# Side-chain changes in a nanobody designed against ribosomal protein uS15

The starting design is a nanobody (VHH) modelled against a largely helical surface of uS15, a protein of the bacterial small ribosomal subunit.

Target sequence: MVEKKTTNIAEKNNSKKDVKKNDSGSSEFQVTVFTKRIKTLTEHLKINKKDHNTRRGLMRLVGKRKKILSYLKGKSTDRYDSIIKSLGLRR

Starting design: EVQLVESGGGLVQPGGSLRLSCAASGGTSDTFAMGWFRQAPGKEREFVAAIDSEGGDTAYADSVKGRFTISADNSKNTAYLQMNSLKPEDTAVYYCAKLSFSFRIDWGQGTLVTVSS

Backbone model:
């Protein structure tokens, strides 16, 4: 007997939640966009080290992503682990 | 206040192509990024692609890299998703999303893409 039903239980639990338009998609979307933008700005600043406007924007994005990830970790460890793995982030 | 209207979904054979469009209205000067997500039956919504408001920074899920291209026409407040070499696993409802500078997200109603022989 195979214990694959654990995967189905996770899907069942997700499908039973009343998923709203501002649900799990919202947090993952923001983290994904911020992560890509953070990488791009970080590479830009390696070349343009004195671009202080870009540095301020980078710090704002890093802070916001951290807040969303912290929120997500408090709400659902499974979603947090999934997005961290998906984006290659280590925490 | 913000409205997103997707179009371009439909039935297509494996290997085929579709181009999705998402026109945004209301608060369009407040756009930080636009993106596409998809949700297959019985699965969670997953990220597909995103583009920043300047049109220079794009991001793609690994499963669509090289096959899908996101672009934007800021003068029309429209994002496009060109989907090439479509596979049955690309079958899903595709949702457009807009991220404002205040970090609010608005979602479209979705457009169905079915890849089937």
């Amino acid at each position: 007997m195979v214990e694959k039903k654990t995967t189905n239980i996770a899907e069942k639990n997700n499908s039973k939640k009343d998923v709203k338009k501002n649900d799990s998609g919202s947090s993952e979307f923001q983290v994904t966009v911020f992560t890509k933008r953070i990488k791009t700005l970080t590479e830009h600043l390696k070349i343009n080290k004195k671009d202080h406007n870009t540095r301020r924007g980078l710090m704002r994005l890093v802070g916001k992503r951290k807040k969303i990830l912290s929120y997500l970790k408090g709400k659902s460890t499974d979603r947090y682990d999934s997005i961290i793995k998906s984006l290659g982030l280590r925490r | 206040e913000v409205q997103l209207v997707e179009s371009g979904g439909g039935l297509v054979q494996p290997g085929g192509s579709l181009r999705l469009s998402c026109a945004a209205s209301g608060g369009t000067s407040d756009t930080f990024a636009m993106g596409w997500f998809r949700q297959a039956p019985g699965k969670e919504r997953e990220f597909v692609a995103a583009i920043d408001s300047e049109g220079g920074d794009t991001a793609y899920a690994d499963s669509v890299k090289g096959r899908f291209t996101i672009s934007a026409d800021n003068s029309k407040n429209t994002a496009y998703l060109q989907m090439n070499s479509l596979k049955p696993e690309d079958t899903a409802v595709y949702y457009c999303a807009k991220l404002s500078f205040s970090f609010r997200i608005d979602w479209g109603q979705g457009t169905l893409v079915t890849v089937s022989s």

Every structure and outcome here reflects a computed picture of the interface, not an experiment. Residues are numbered sequentially along each chain, not by an antibody scheme, and all changes are to the binder.

Target Phe29 is surrounded by the binder's framework residues Phe37 and Trp107 and its CDR3 residues Ala97, Leu99 and Ile105. Binder Phe32 and Phe103 both meet target Phe34, while binder Asp52 forms a salt bridge with target Arg37. This design is the first lead.

1. A97K is predicted to weaken binding. Binder Ala97 rests against target Phe29, and the lysine variant cannot be placed reliably. A long, charged side chain probably fits poorly beside that ring.

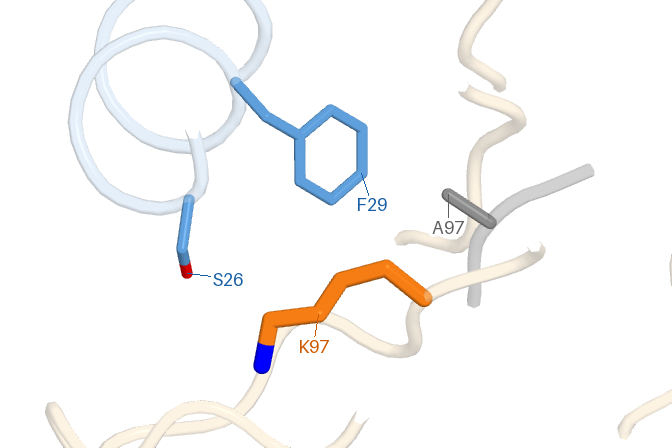
A97K beside target Ser26 and Phe29, with the old side chain gray, the new one orange and target residues blue. Dashes in these pictures mark polar contacts in a single prediction; the description keeps to bonds found in a majority of the models.

2. L99Q is inferior by the score. Binder Leu99 lies across target Phe29, Gln30, Val33 and Phe34. Glutamine yields no dependable pose, perhaps because its amide is costly to bury in this mostly nonpolar patch.

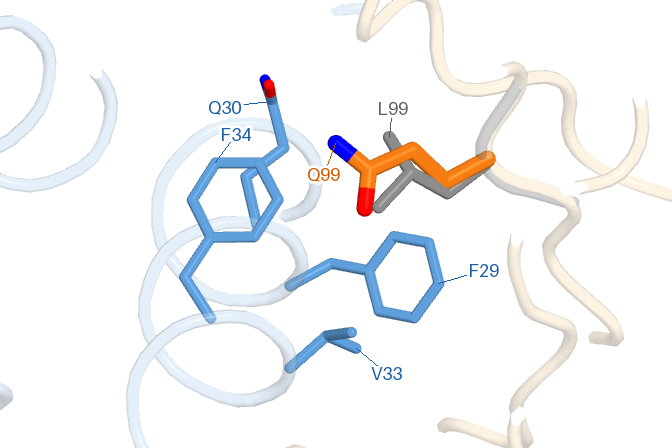
L99Q laid onto the earlier pose, with target Phe29, Gln30, Val33 and Phe34.

3. F32L/F101R is about level with the current lead by the score and is not kept. In CDR1, binder Phe32 contacts target Val33, Phe34, Arg37 and Leu61, whereas Phe101 in CDR3 has no consistent partner. The variant's placement is uncertain, so contacts cannot explain the tie.

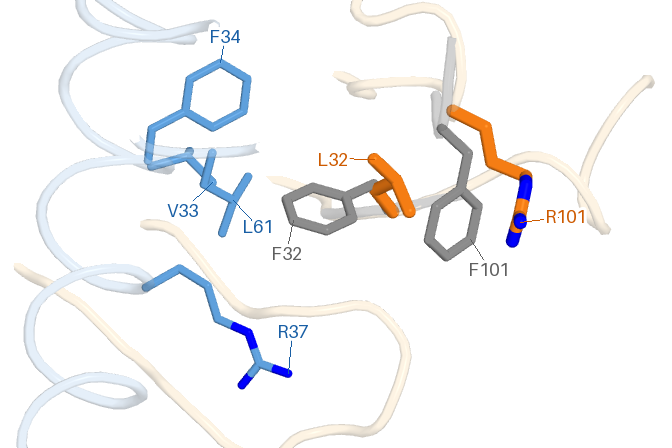
F32L/F101R laid onto the earlier pose, with target Val33, Phe34, Arg37 and Leu61.

4. T58R/I105L leaves predicted binding essentially unchanged, and the current lead stands. Binder position 58, in CDR2, only grazes target Lys36 with either side chain. Binder Leu105 keeps isoleucine's contacts with target Ser26 and Phe29 but loses Gln30. The pose shifts and binder Phe47 reaches target Phe29, which may offset that loss.

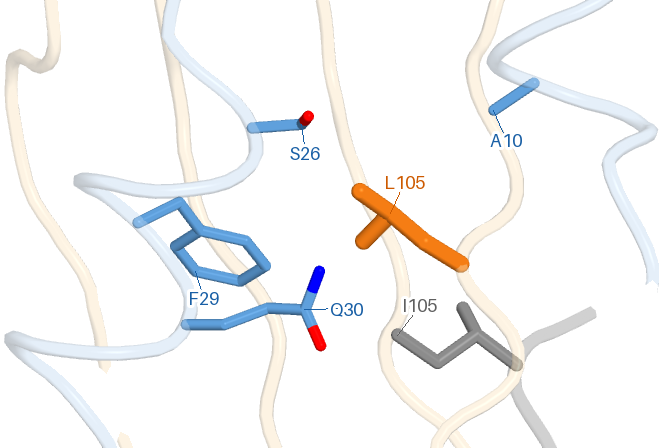
I105L with target Ala10, Ser26, Phe29 and Gln30.

5. D57W/F103V is predicted to destabilize the complex. Binder Asp57, in CDR2, hydrogen-bonds to target Thr40, and binder Phe103, in CDR3, lies against target Phe34, Arg60 and Lys64. No trustworthy pose emerges. Losing either the carboxylate or the phenyl ring could be responsible.

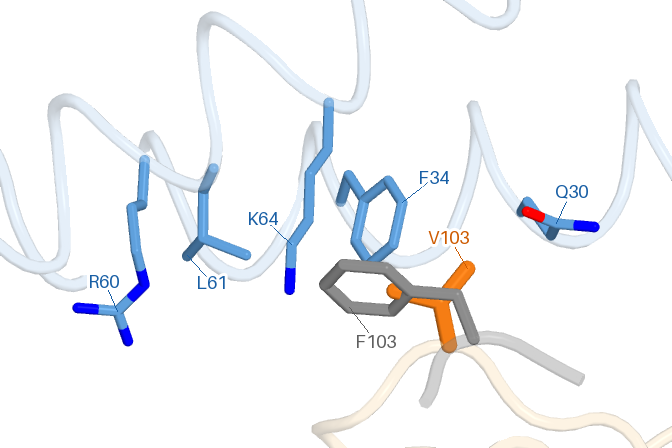
F103V with target Phe34, Arg60, Leu61 and Lys64.

6. Weaker binding is predicted for L99R/F101Y. The variant has no reliable pose, but arginine would put a charge where binder Leu99 covers target Phe29, Val33 and Phe34. That seems a likelier cause than adding a hydroxyl to the largely unengaged binder Phe101, although neither change is isolated.

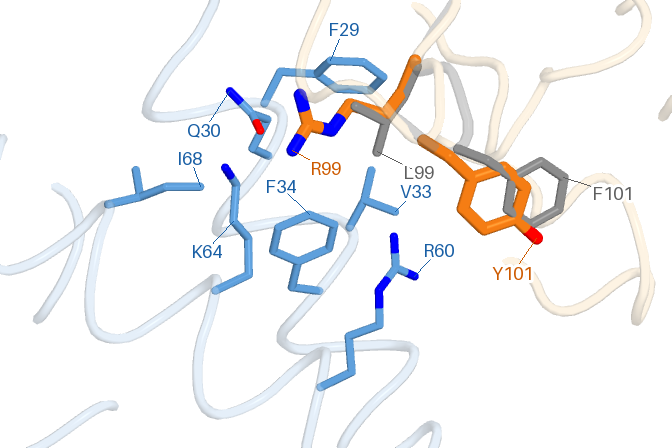
L99R/F101Y laid onto the earlier pose, with target Phe29, Val33, Phe34, Arg60 and Lys64.

7. By the score, F103H/I105Y is inferior. Histidine would offer target Phe34 a smaller, more polar ring, and tyrosine may crowd the spot where binder Ile105 meets target Ser26, Phe29 and Gln30. The modelled placement is too uncertain to confirm either idea.

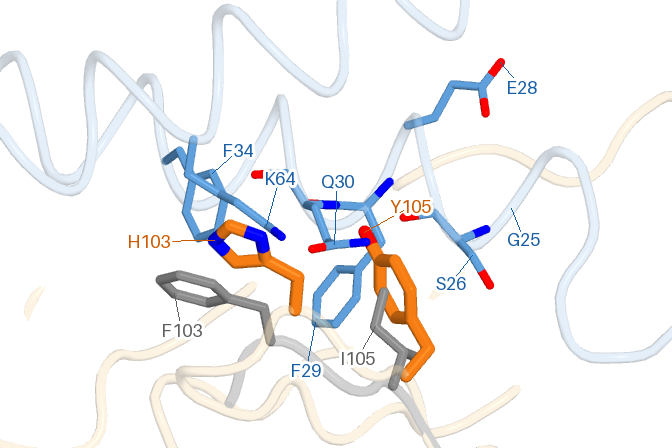
F103H/I105Y laid onto the earlier pose, with target Ser26, Phe29, Gln30, Phe34 and Lys64.

8. G35F/F103V is predicted to weaken binding. Binder Gly35, in CDR1, sits at the edge of target Phe29, where a ring may not fit. Valine again shortens the side chain that reaches target Phe34, Arg60 and Lys64. No settled pose is found, and either change could be at fault.

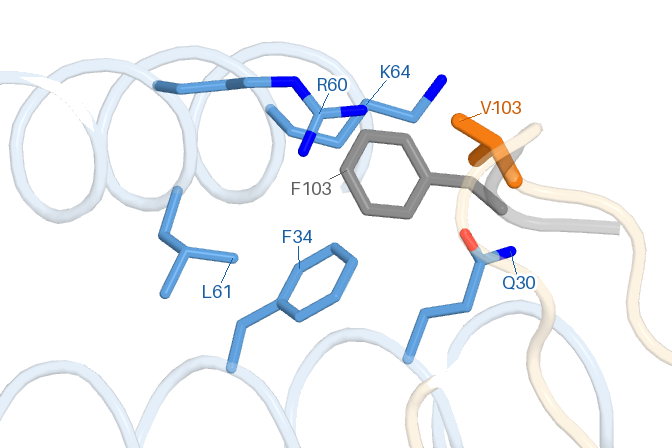
F103V laid onto the earlier pose, with target Phe34, Arg60, Leu61 and Lys64.

9. A less stable complex is predicted for G35F/D57Q, so the starting design remains the current lead. The pair adds bulk near target Phe29 and replaces the aspartate that bonds to target Thr40. Glutamine can still form hydrogen bonds, so crowding at binder position 35 is a plausible cause, but there is no firm pose to check.

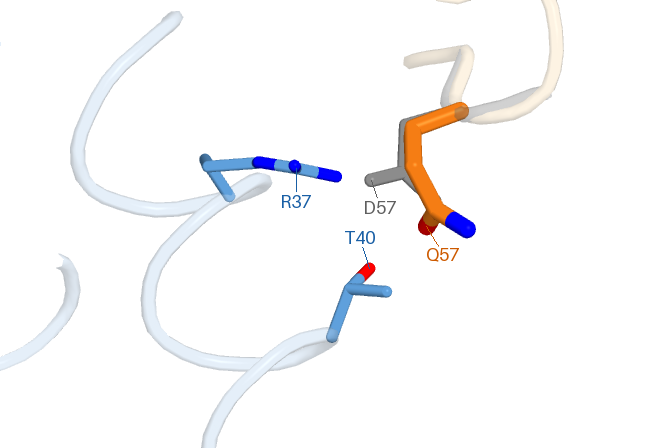
D57Q laid onto the earlier pose, with target Arg37 and Thr40.

10. M34D is superior by the score and becomes the current lead. At this CDR1 position, methionine and aspartate alike only brush target Phe29. The contacts do not explain the gain.

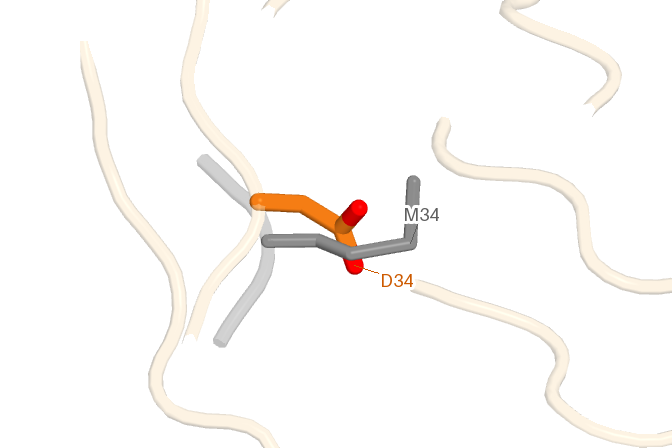
M34D, with no target residue close enough to be drawn.

11. F32L, now alone, is predicted to weaken binding. Binder Leu32 keeps the packing against target Val33, Phe34 and Arg37, and the backbone hydrogen bond that the current lead makes to that arginine, but no longer reaches target Leu61. The shorter reach may account for the result, even though binder Leu99 picks up a contact with target Val33.

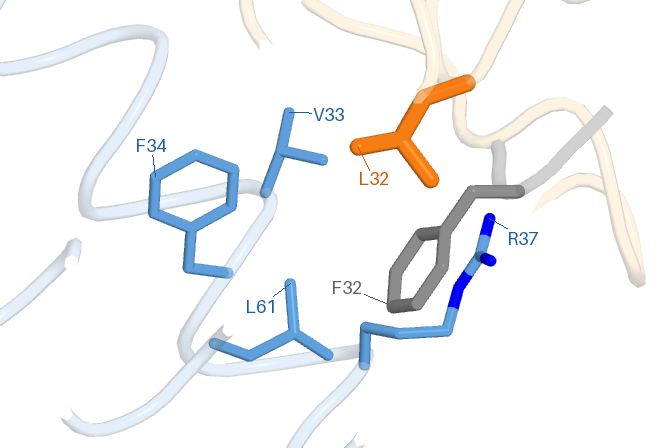
F32L with target Val33, Phe34, Arg37 and Leu61.

12. F32L/L99G is predicted to stabilize the complex and is carried forward with M34D. Binder Leu99 covers target Phe29, Gln30 and Phe34 in the previous lead, whereas glycine only skims Phe29 and Val33. The nanobody shifts, and its Leu32 now lies against target Val33 and Lys36. Binder Phe47, Ala50 and Asp52 gain contacts with target Glu28, Thr32 and Lys36, respectively. Binder Asp52 gives up its salt bridge to target Arg37, and target Arg60 loses both a backbone hydrogen bond with binder Phe101 and its packing with binder Phe103. Because F32L alone is inferior, L99G makes the difference in this pair, possibly by making room for a new seating on the helix.

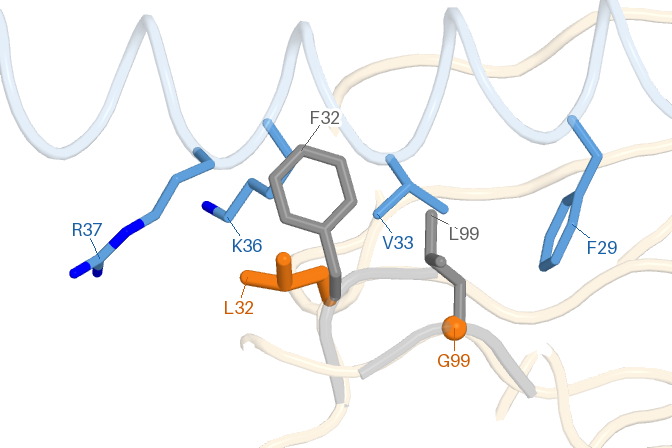
F32L/L99G with the old binder laid onto the new pose, beside target Phe29, Val33, Lys36 and Arg37.

13. S53A is inferior to the current lead by the score. Binder Ser53, in CDR2, has a marginal contact with target Lys36, and alanine has no lasting one. The hydroxyl may suit this polar spot or support the loop, though so light a contact is thin evidence.

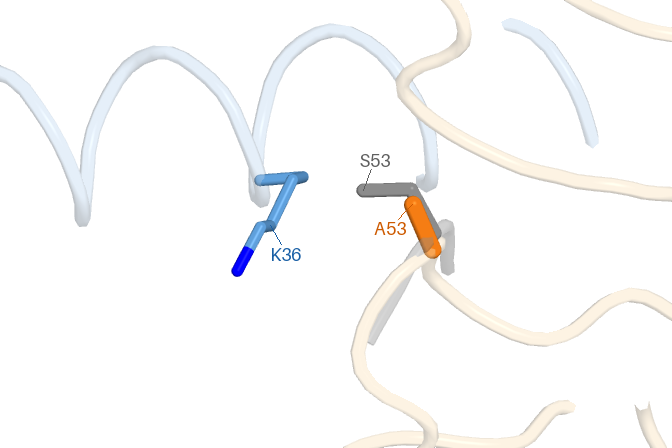
S53A with target Lys36.

14. G35M/F103L is predicted to destabilize the complex greatly. In the shifted pose, binder Phe103 covers target Val33, Phe34, Arg37 and Leu61, the patch first held by binder Phe32. Leucine may fill it poorly, and methionine may crowd target Phe29. The variant cannot be positioned with confidence, and the two effects are not separated.

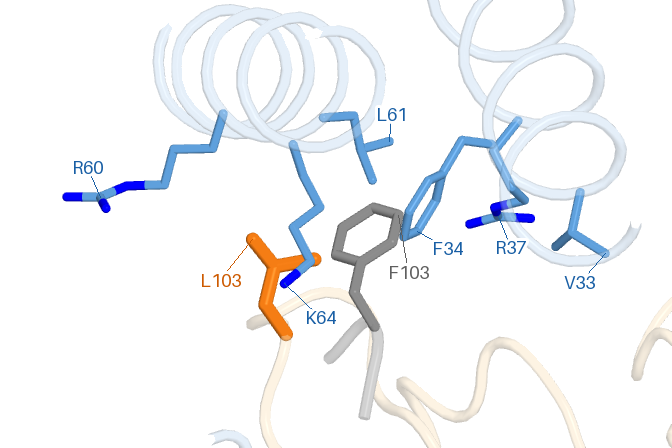
F103L with target Val33, Phe34, Arg37 and Leu61.

15. Much weaker binding is predicted for L32K/K98Q. Binder Leu32 sits against target Val33 and Lys36, so lysine would bring a charge next to both a nonpolar group and a like charge. Binder Lys98, in CDR3, hardly reaches target Phe29 but could help shape its loop. Without a credible pose, both explanations remain tentative.

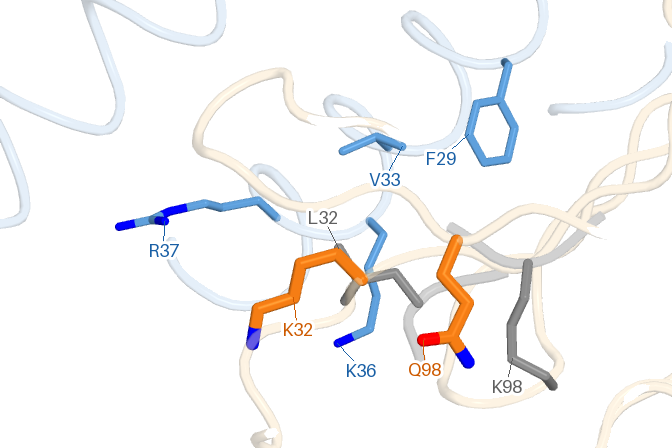
L32K/K98Q with target Phe29, Val33, Lys36 and Arg37.

16. D34M/F101R is predicted to strengthen binding and gives the new lead. The restored binder Met34, like the aspartate, only grazes target Phe29. Binder Arg101 lies against target Arg37, which phenylalanine scarcely reaches, although this brings two positive charges together. Arginines can stack, so the added packing may outweigh the repulsion, but neither change can be credited alone.

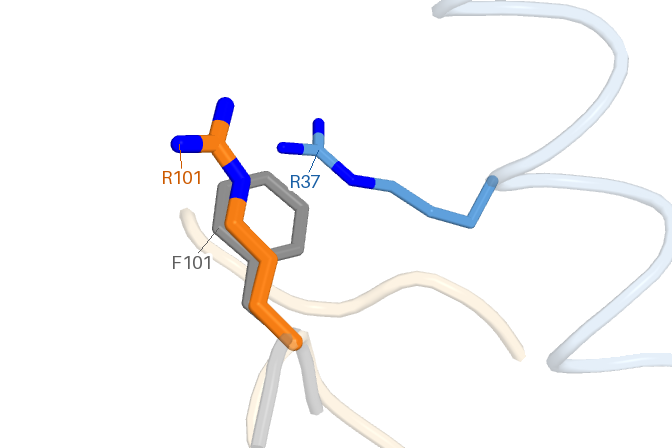
F101R with target Arg37.

The best design overall is the lead from step 16, which carries F32L/L99G/F101R. It is far superior to the starting design by the score, and its interface is predicted with confidence.

Final design: EVQLVESGGGLVQPGGSLRLSCAASGGTSDTLAMGWFRQAPGKEREFVAAIDSEGGDTAYADSVKGRFTISADNSKNTAYLQMNSLKPEDTAVYYCAKGSRSFRIDWGQGTLVTVSS

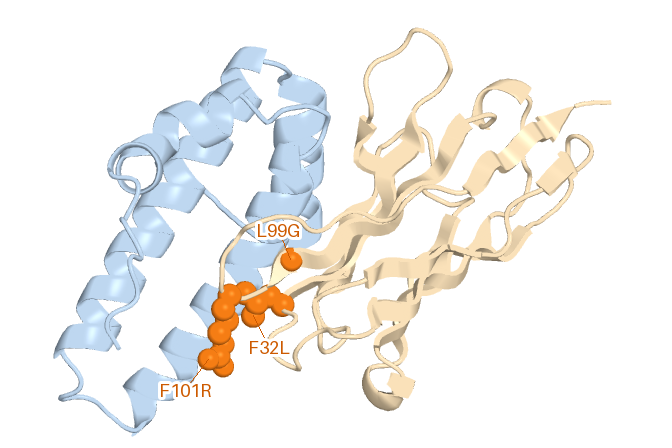
The whole final complex, with the target pale blue, the binder pale orange and side chains that differ from the start as orange spheres.

The predictions favor a binder that covers the nonpolar face of the target helix bearing Phe29, Val33 and Phe34. Target Phe29 is enclosed by small and large hydrophobic side chains: binder Ala33, Phe37, Phe47, Ala50, Ala97 and Ile105. Binder Phe103 supplies an aromatic ring for target Val33, Phe34, Arg37 and Leu61. Leucine at binder position 32 is favored when paired with glycine at 99, and arginine at 101 is accommodated in the resulting pose.

Around this core, the modelled complex uses acidic side chains. Binder Glu54 and Asp57 form salt bridges with target Lys36 and Lys39, respectively, and binder Asp62 hydrogen-bonds to target Ser82.

In the binder, the predictions disfavor lysine at 97 and glutamine at 99, both tried on the starting design, as well as alanine at 53. On the evidence of paired changes only, they also argue against bulk at 35, lysine at 32, arginine at 99 and replacing Phe103 with a smaller or more polar residue.